The binder covers a long stretch of a flavodoxin-like fold domain-containing protein from unclassified Rhodopirellula: an exposed strand edge, the largely hydrophobic surface beside it, and parts of the flanking helices. The 63-residue minibinder pairs its second strand with that edge and lays its first helix alongside.

Target sequence: MISSNRRPNEVKSYSTLAGIPFYNFGMPSGFKAYVDQIVRVGRTFDFHPDDPDSAYTPLVRGKRLIAVISRGDGGYGPGGRNEPLNHLDPHLRTVFSFIGVEQVEIVAAENDEHGGTALADSLDSARRRLLRLAGGRSVCRSEHG

Starting binder: MSLGEAAQKLLDLLINARKVKRKKSSSSSSKKEEKASSDDEYLIVFEDSNGNPFYIAEVEDEQ

All structures and binding changes here are computed predictions, not measurements. Each candidate is built on the working design, the best so far, and compared with it. Mutated residues are always the binder's, and the partners they touch are the target's.

## Candidate 1: G4Q

G4, early in the binder helix, only grazes target A134. Predicted binding of the G4Q variant is level with the starting design, which stays in place. Q4 rests against L131 and A134, so there seems to be room for a side chain here, but little reward for this one.

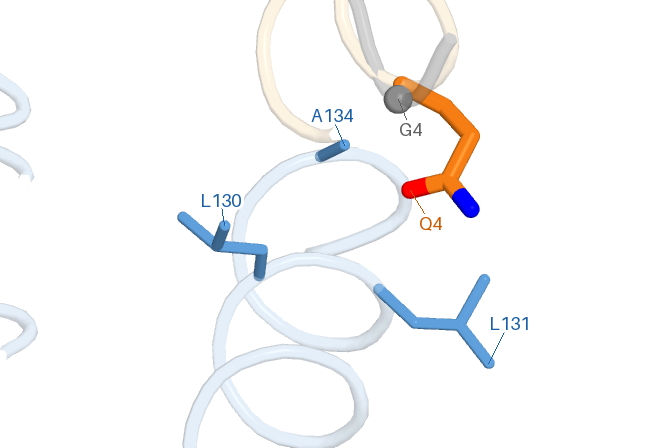
G4Q, with the old residue gray, the new one orange, and target L130, L131 and A134 blue. Each close-up shows one of several predicted models, with close polar atoms joined by dashes; the description keeps to bonds found in a majority of the models.

## Candidate 2: L3I, L14V, D48F, E58P

In the helix, L3 touches target S15, L17, I66 and A134, and L14 covers G19 to P21, V68 and S70. In the strands, D48 meets S29, while E58 bonds to T16 and K63. The predicted outcome is a large loss, with no reliable placement of the binder. Proline may disrupt the pairing strand, though any of the four could contribute.

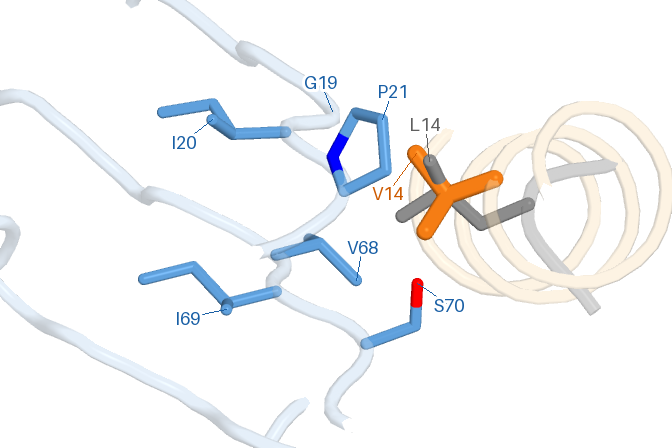
L14V beside target G19, I20, P21, V68 and S70.

## Candidate 3: L3I, R18L, P53L, E60Y

L3 sits against target L17 and I66, and R18 hydrogen-bonds to S70 and forms a salt bridge with D112. On the pairing strand, P53 brushes P21 and E60 lies against K12 and Y14. This variant is expected to bind far less strongly. No dependable complex emerges, and losing the polar contacts of R18 is one plausible cause.

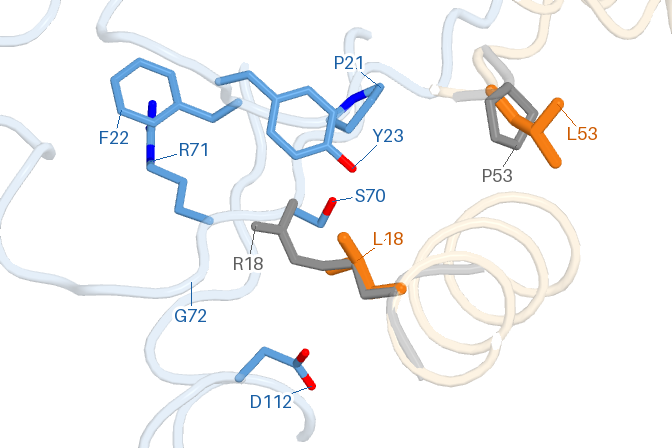
R18L and P53L with target P21, Y23, S70 and D112.

## Candidate 4: Q8L, D61N

Helix residue Q8 hydrogen-bonds to target R127, and D61, just past the pairing strand, to S13 and S15. As modelled, this is probably a neutral change, and it is not kept. L8 lies against R127, L130 and L131, perhaps trading hydrogen bonds for hydrophobic contact, while N61 preserves most of the aspartate's bonds.

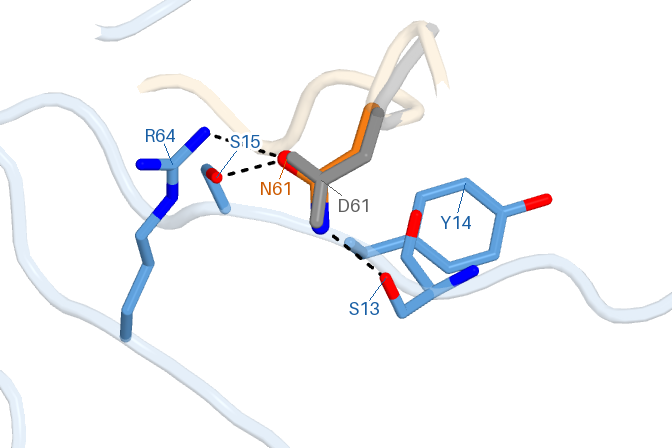
D61N near target S13, Y14, S15 and R64.

## Candidate 5: D61L, Q63E

In the binder's tail, D61 bonds to target S13 and S15, while Q63 hardly reaches R137. Computed binding falls far below that of the working design, and the binder's position becomes uncertain. Leucine cannot make side-chain hydrogen bonds to the serines, a likely cost, although Q63E is not tested separately.

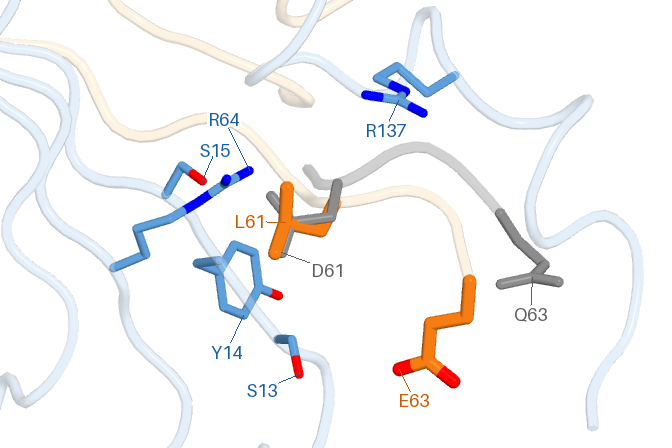
D61L and Q63E with target S13, S15, R64 and R137.

## Candidate 6: Y55I, I56W

Y55 pairs backbone to backbone with target G19, and its strand neighbor I56 fits against A18 and Y34. The modelled effect on engagement is a large loss. There is no trustworthy pose to inspect, but tryptophan may be too bulky for the space beside Y34.

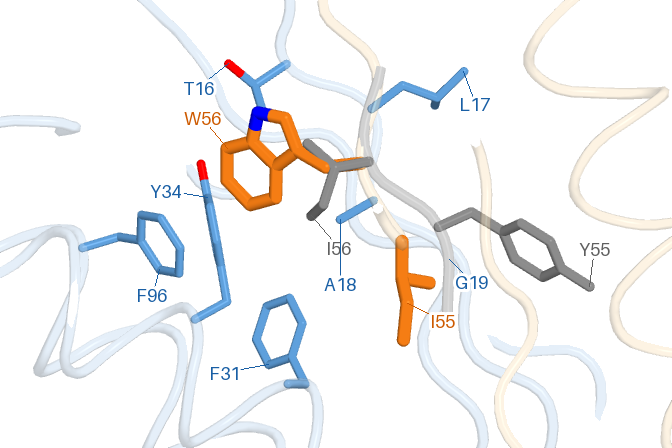
Y55I and I56W near target A18, G19, F31 and Y34.

## Candidate 7: L10I

From the helix, L10 contacts target L17, A18, G19 and V68. The L10I variant is predicted to bind more strongly and becomes the working design. I10 touches only L17 and V68, while binder A57 gains contact with target L17 and binder D61 loses its bond to the target S15 backbone. The β-branched side chain may let helix and strand settle better, but the A57 contact also appears with the neutral G4Q and is unlikely to be the whole explanation.

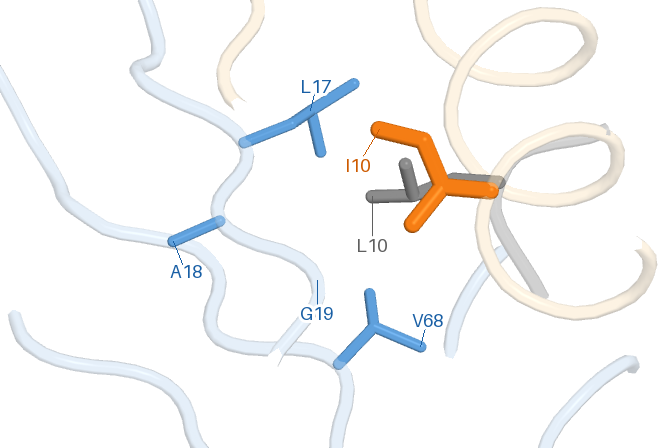
L10I beside target L17, A18, G19 and V68.

## Candidate 8: G4W, L11A, I15L, E58I

G4 skims target A134, L11 nestles among V68, L123, R127 and L130, I15 touches L123, and E58 bonds to T16 and K63. By prediction, this is a much worse binder, with no credible bound arrangement. Alanine probably leaves a hydrophobic gap under the helix, and isoleucine cannot form the salt bridge to K63.

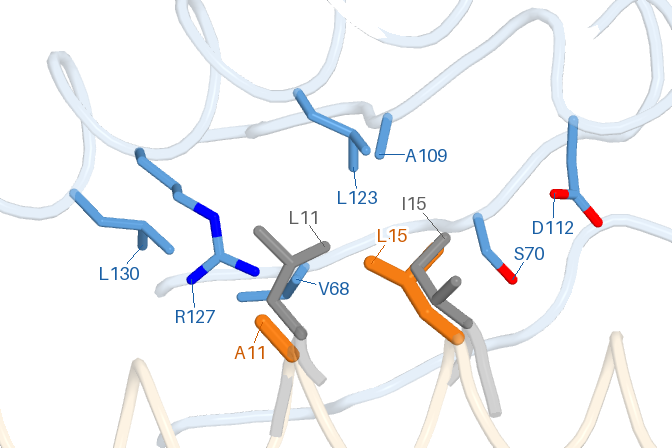
L11A and I15L with target V68, L123, R127 and L130.

## Candidate 9: M1N, L3V

M1 has no stable partner, and L3 touches target S15, L17, I66 and A134. Predicted binding shows a gain over the working design, and both mutations carry forward. N1 brushes A134, V3 retains only S15 and A134, and binder A7 loses target L17. These sparser contacts do not explain the gain.

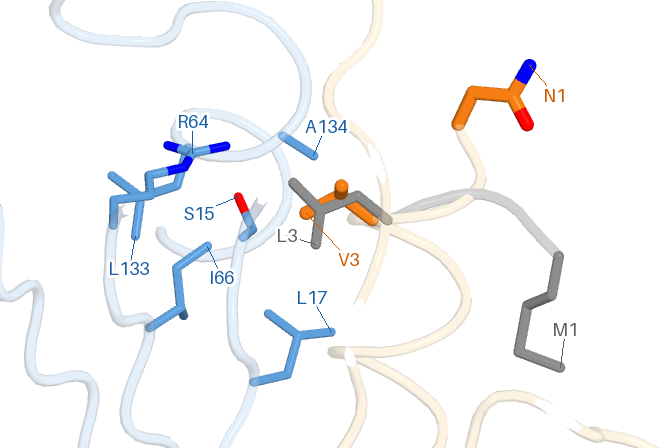
M1N and L3V near target S15, L17, I66 and A134.

## Candidate 10: Y55F, D61N

Y55 pairs with target G19, while D61 bonds to S13 and S15 and now forms a salt bridge with R64. The computed outcome is essentially no change, so the working design stands. F55 keeps the backbone pairing, suggesting that the hydroxyl is dispensable. N61 exchanges the salt bridge for a bond to the S15 backbone, apparently an even trade.

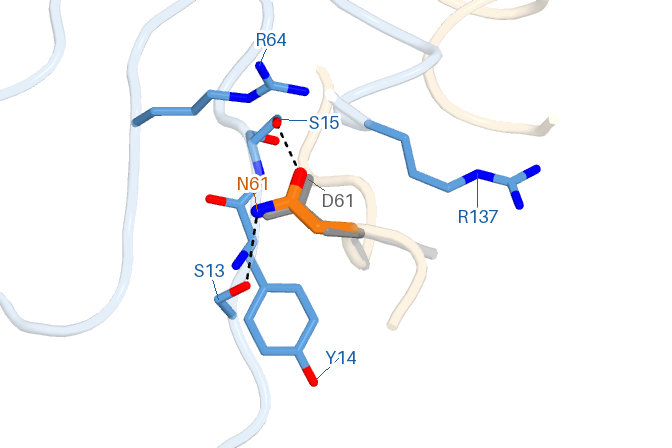
D61N with target S13, Y14, S15 and R64.

## Candidate 11: S2L, I15Q, N52I, D61N

S2 makes no lasting contact, I15 touches target L123, N52 lies against Y23, and D61 engages S13, S15 and R64. The variant is expected to bind more strongly, and all four mutations are kept. Q15 holds on to L123 and adds a hydrogen bond to D112, I52 stays on Y23, N61 bonds to the S15 backbone, and L2 remains free. Since D61N appears in two neutral candidates, the new D112 bond or a more hydrophobic partner for Y23 is the likelier source, though neither is isolated.

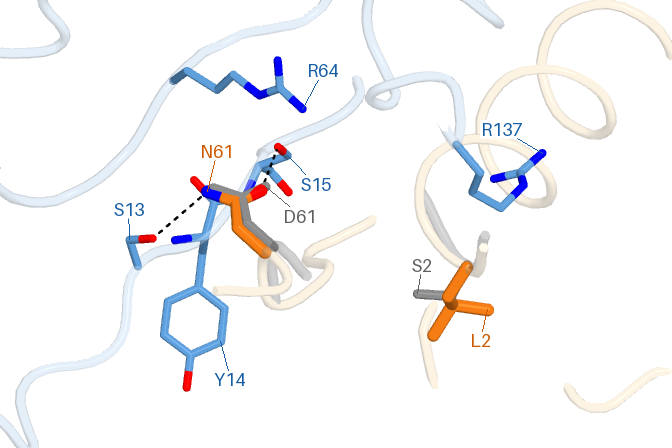
D61N and S2L with target S13, S15, R64 and R137.

## Candidate 12: L14I, I56M

L14 covers target G19 to P21, V68 and S70, and I56 meets A18 and Y34. The prediction marks this as a worse binder. I14 no longer reaches V68, while M56 keeps both partners. Binder R22 also loses its salt bridge to target D112, and binder E58 its hydrogen bond to target T16, so modest changes in shape may shift the wider fit.

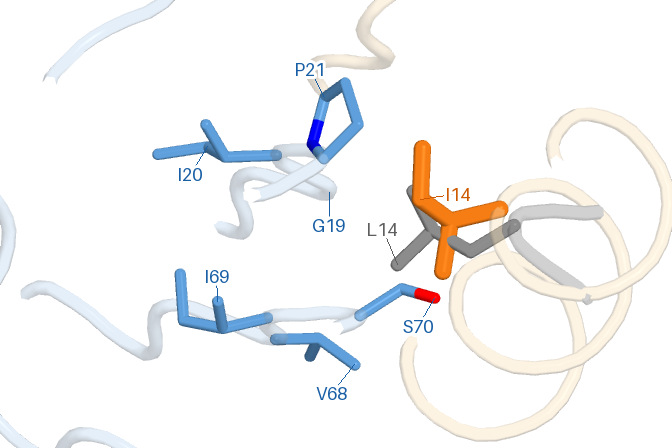
L14I beside target G19, P21, V68 and S70.

## Candidate 13: G4Q, Y55F

G4 lies just within reach of target A134, and Y55 pairs with G19. Modelled binding is on a par with the working design, which is retained. Q4 again meets L131 and A134, and F55 preserves the pairing, consistent with both being tolerated.

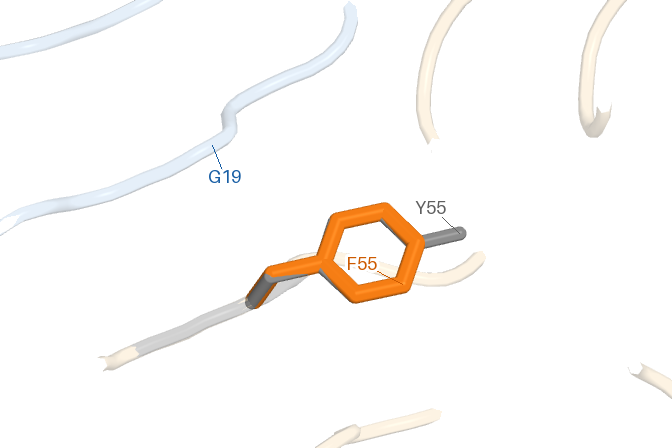
Y55F next to target G19.

## Candidate 14: Q8E, I10W, R18N, E60G

Q8 bonds to target R127, I10 touches L17 and V68, R18 bonds to F22 and S70, and E60 forms a salt bridge with K12. The predicted result is a large loss, leaving the binding mode unresolved. Tryptophan may crowd the target's sheet, while the shorter residues at 18 and 60 probably give up contacts.

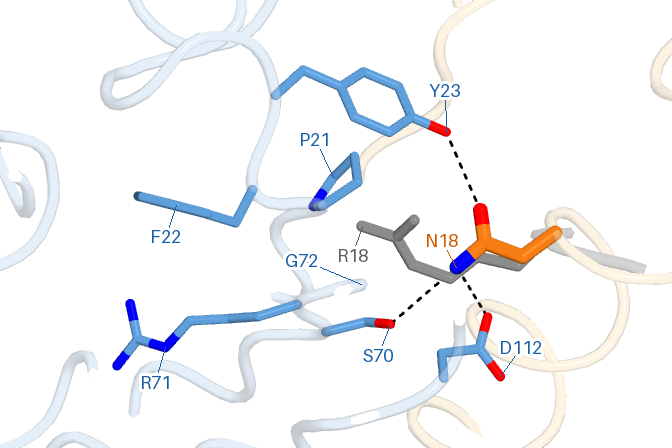
R18N near target F22, Y23, S70 and D112.

## Candidate 15: N1S, V3P, E5R, R18K

N1 now bonds to the backbone of target A134, V3 touches S15 and A134, E5 is free, and R18 reaches F22, Y23, S70, R71 and D112. This variant is computed to bind much less strongly. S1 and K18 have no stable partners, P3 grazes Y23, and R5 grazes D112. Binder Q8 and R22 also release target R127 and D112, respectively. The helix appears displaced, perhaps because lysine cannot reproduce arginine's hydrogen bonds or because proline alters the first turn.

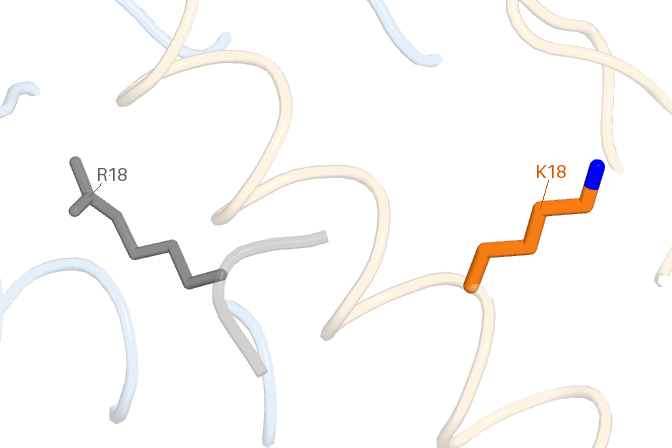
R18K, with the old binder laid onto the new pose and no target residue near enough to draw.

## Candidate 16: G4I, A7L, L14W, I52F

G4 brushes target A134, A7 touches L130, L14 sits over G19 to P21, and I52 rests on Y23. As computed, this is a far worse binder that cannot be placed with confidence. Every mutation adds bulk, and the additions at 7 and 14 could lift the helix off the target.

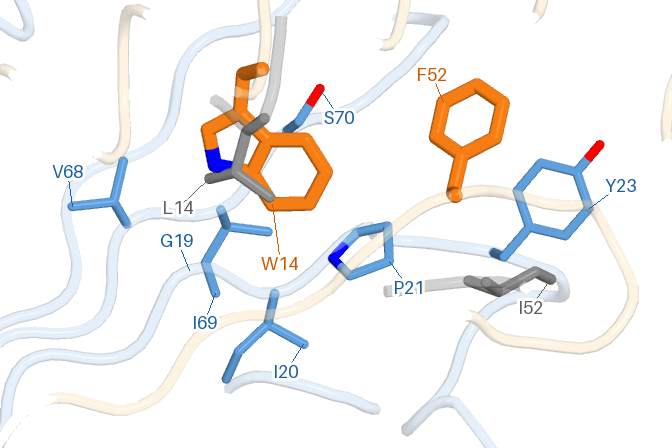
L14W and I52F with target G19, P21, Y23 and V68.

## Candidate 17: G4L, Y55L, I56F, E60Q

G4 skims target A134, Y55 pairs with G19, I56 meets A18 and Y34, and E60 bridges to K12. Predicted binding drops far below that of the working design. L4 now contacts L130, L131 and A134, L55 keeps the pairing, and F56 adds F31. However, Q60 lacks the salt bridge, and binder Q8 loses target R127 entirely. The extra bulk may gain local contact at the expense of overall seating.

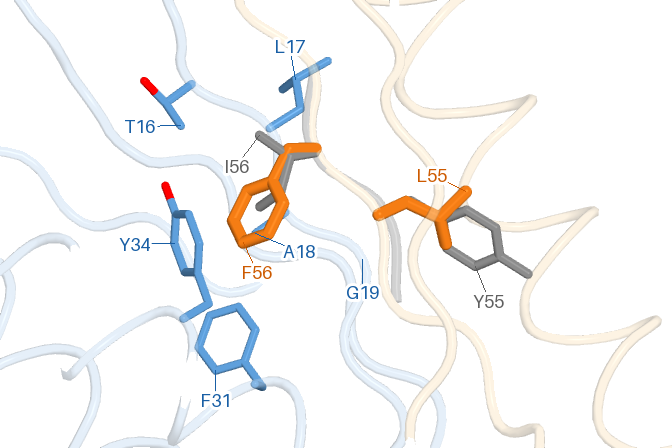
I56F and Y55L beside target A18, G19, F31 and Y34.

## Candidate 18: L11I, R18N, A57F, V59L

L11 contacts target V68, L123, R127 and L130, R18 occupies the site around S70, and A57 and V59 pair with L17 and S15. The modelled outcome is a large loss. The backbone pairing survives, but I11 trades V68 and L123 for A126. N18 bonds to S70 and D112 yet misses F22, Y23 and R71. Poorer anchoring of the helix is a reasonable inference, though the strand mutations may contribute.

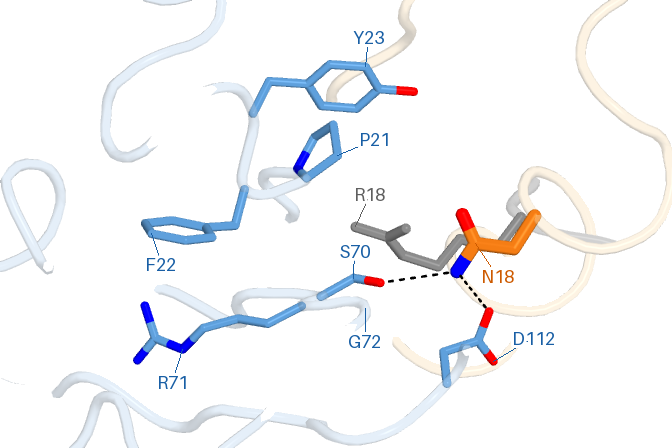
R18N with target F22, Y23, S70, R71 and D112.

## What the predictions favor

The best design is candidate 11, which carries M1N, S2L, L3V, L10I, I15Q, N52I and D61N and is predicted to bind far better than the start.

Final binder: NLVGEAAQKILDLLQNARKVKRKKSSSSSSKKEEKASSDDEYLIVFEDSNGIPFYIAEVENEQ

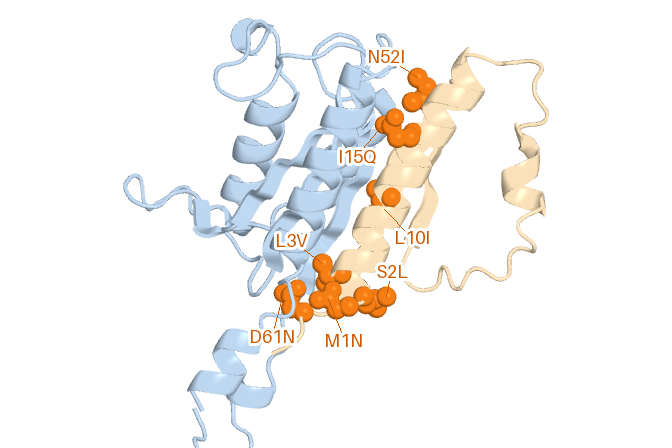
The final complex, with the target pale blue, the binder pale orange, and side chains that differ from the start as orange spheres.

The predictions favor a helix with closely fitted aliphatic side chains: valine at 3, alanine at 7, isoleucine at 10, and leucines at 11 and 14, facing the target surface around L17, V68 and L130. Only L10I is shown to help on its own. Farther along, the preference turns polar, with binder R18 bonding to target F22 and S70, and binder Q15 and R22 engaging target D112.

The second anchor is backbone pairing from binder positions 55, 57, 59 and 61 to target G19, L17, S15 and S13. Around it, the favored binder has isoleucines at 52 and 56, phenylalanine at 54, and glutamates at 58 and 60 opposite target K63 and K12. Position 55 accepts tyrosine or phenylalanine, and 61 aspartate or asparagine.

The predictions argue against replacing binder R18, shrinking L11 or L14, putting large aromatics at 10, 14 or 56, introducing proline at 3 or 58, or making 61 hydrophobic. Each warning comes from candidates with several mutations, so the cost of any single one remains uncertain.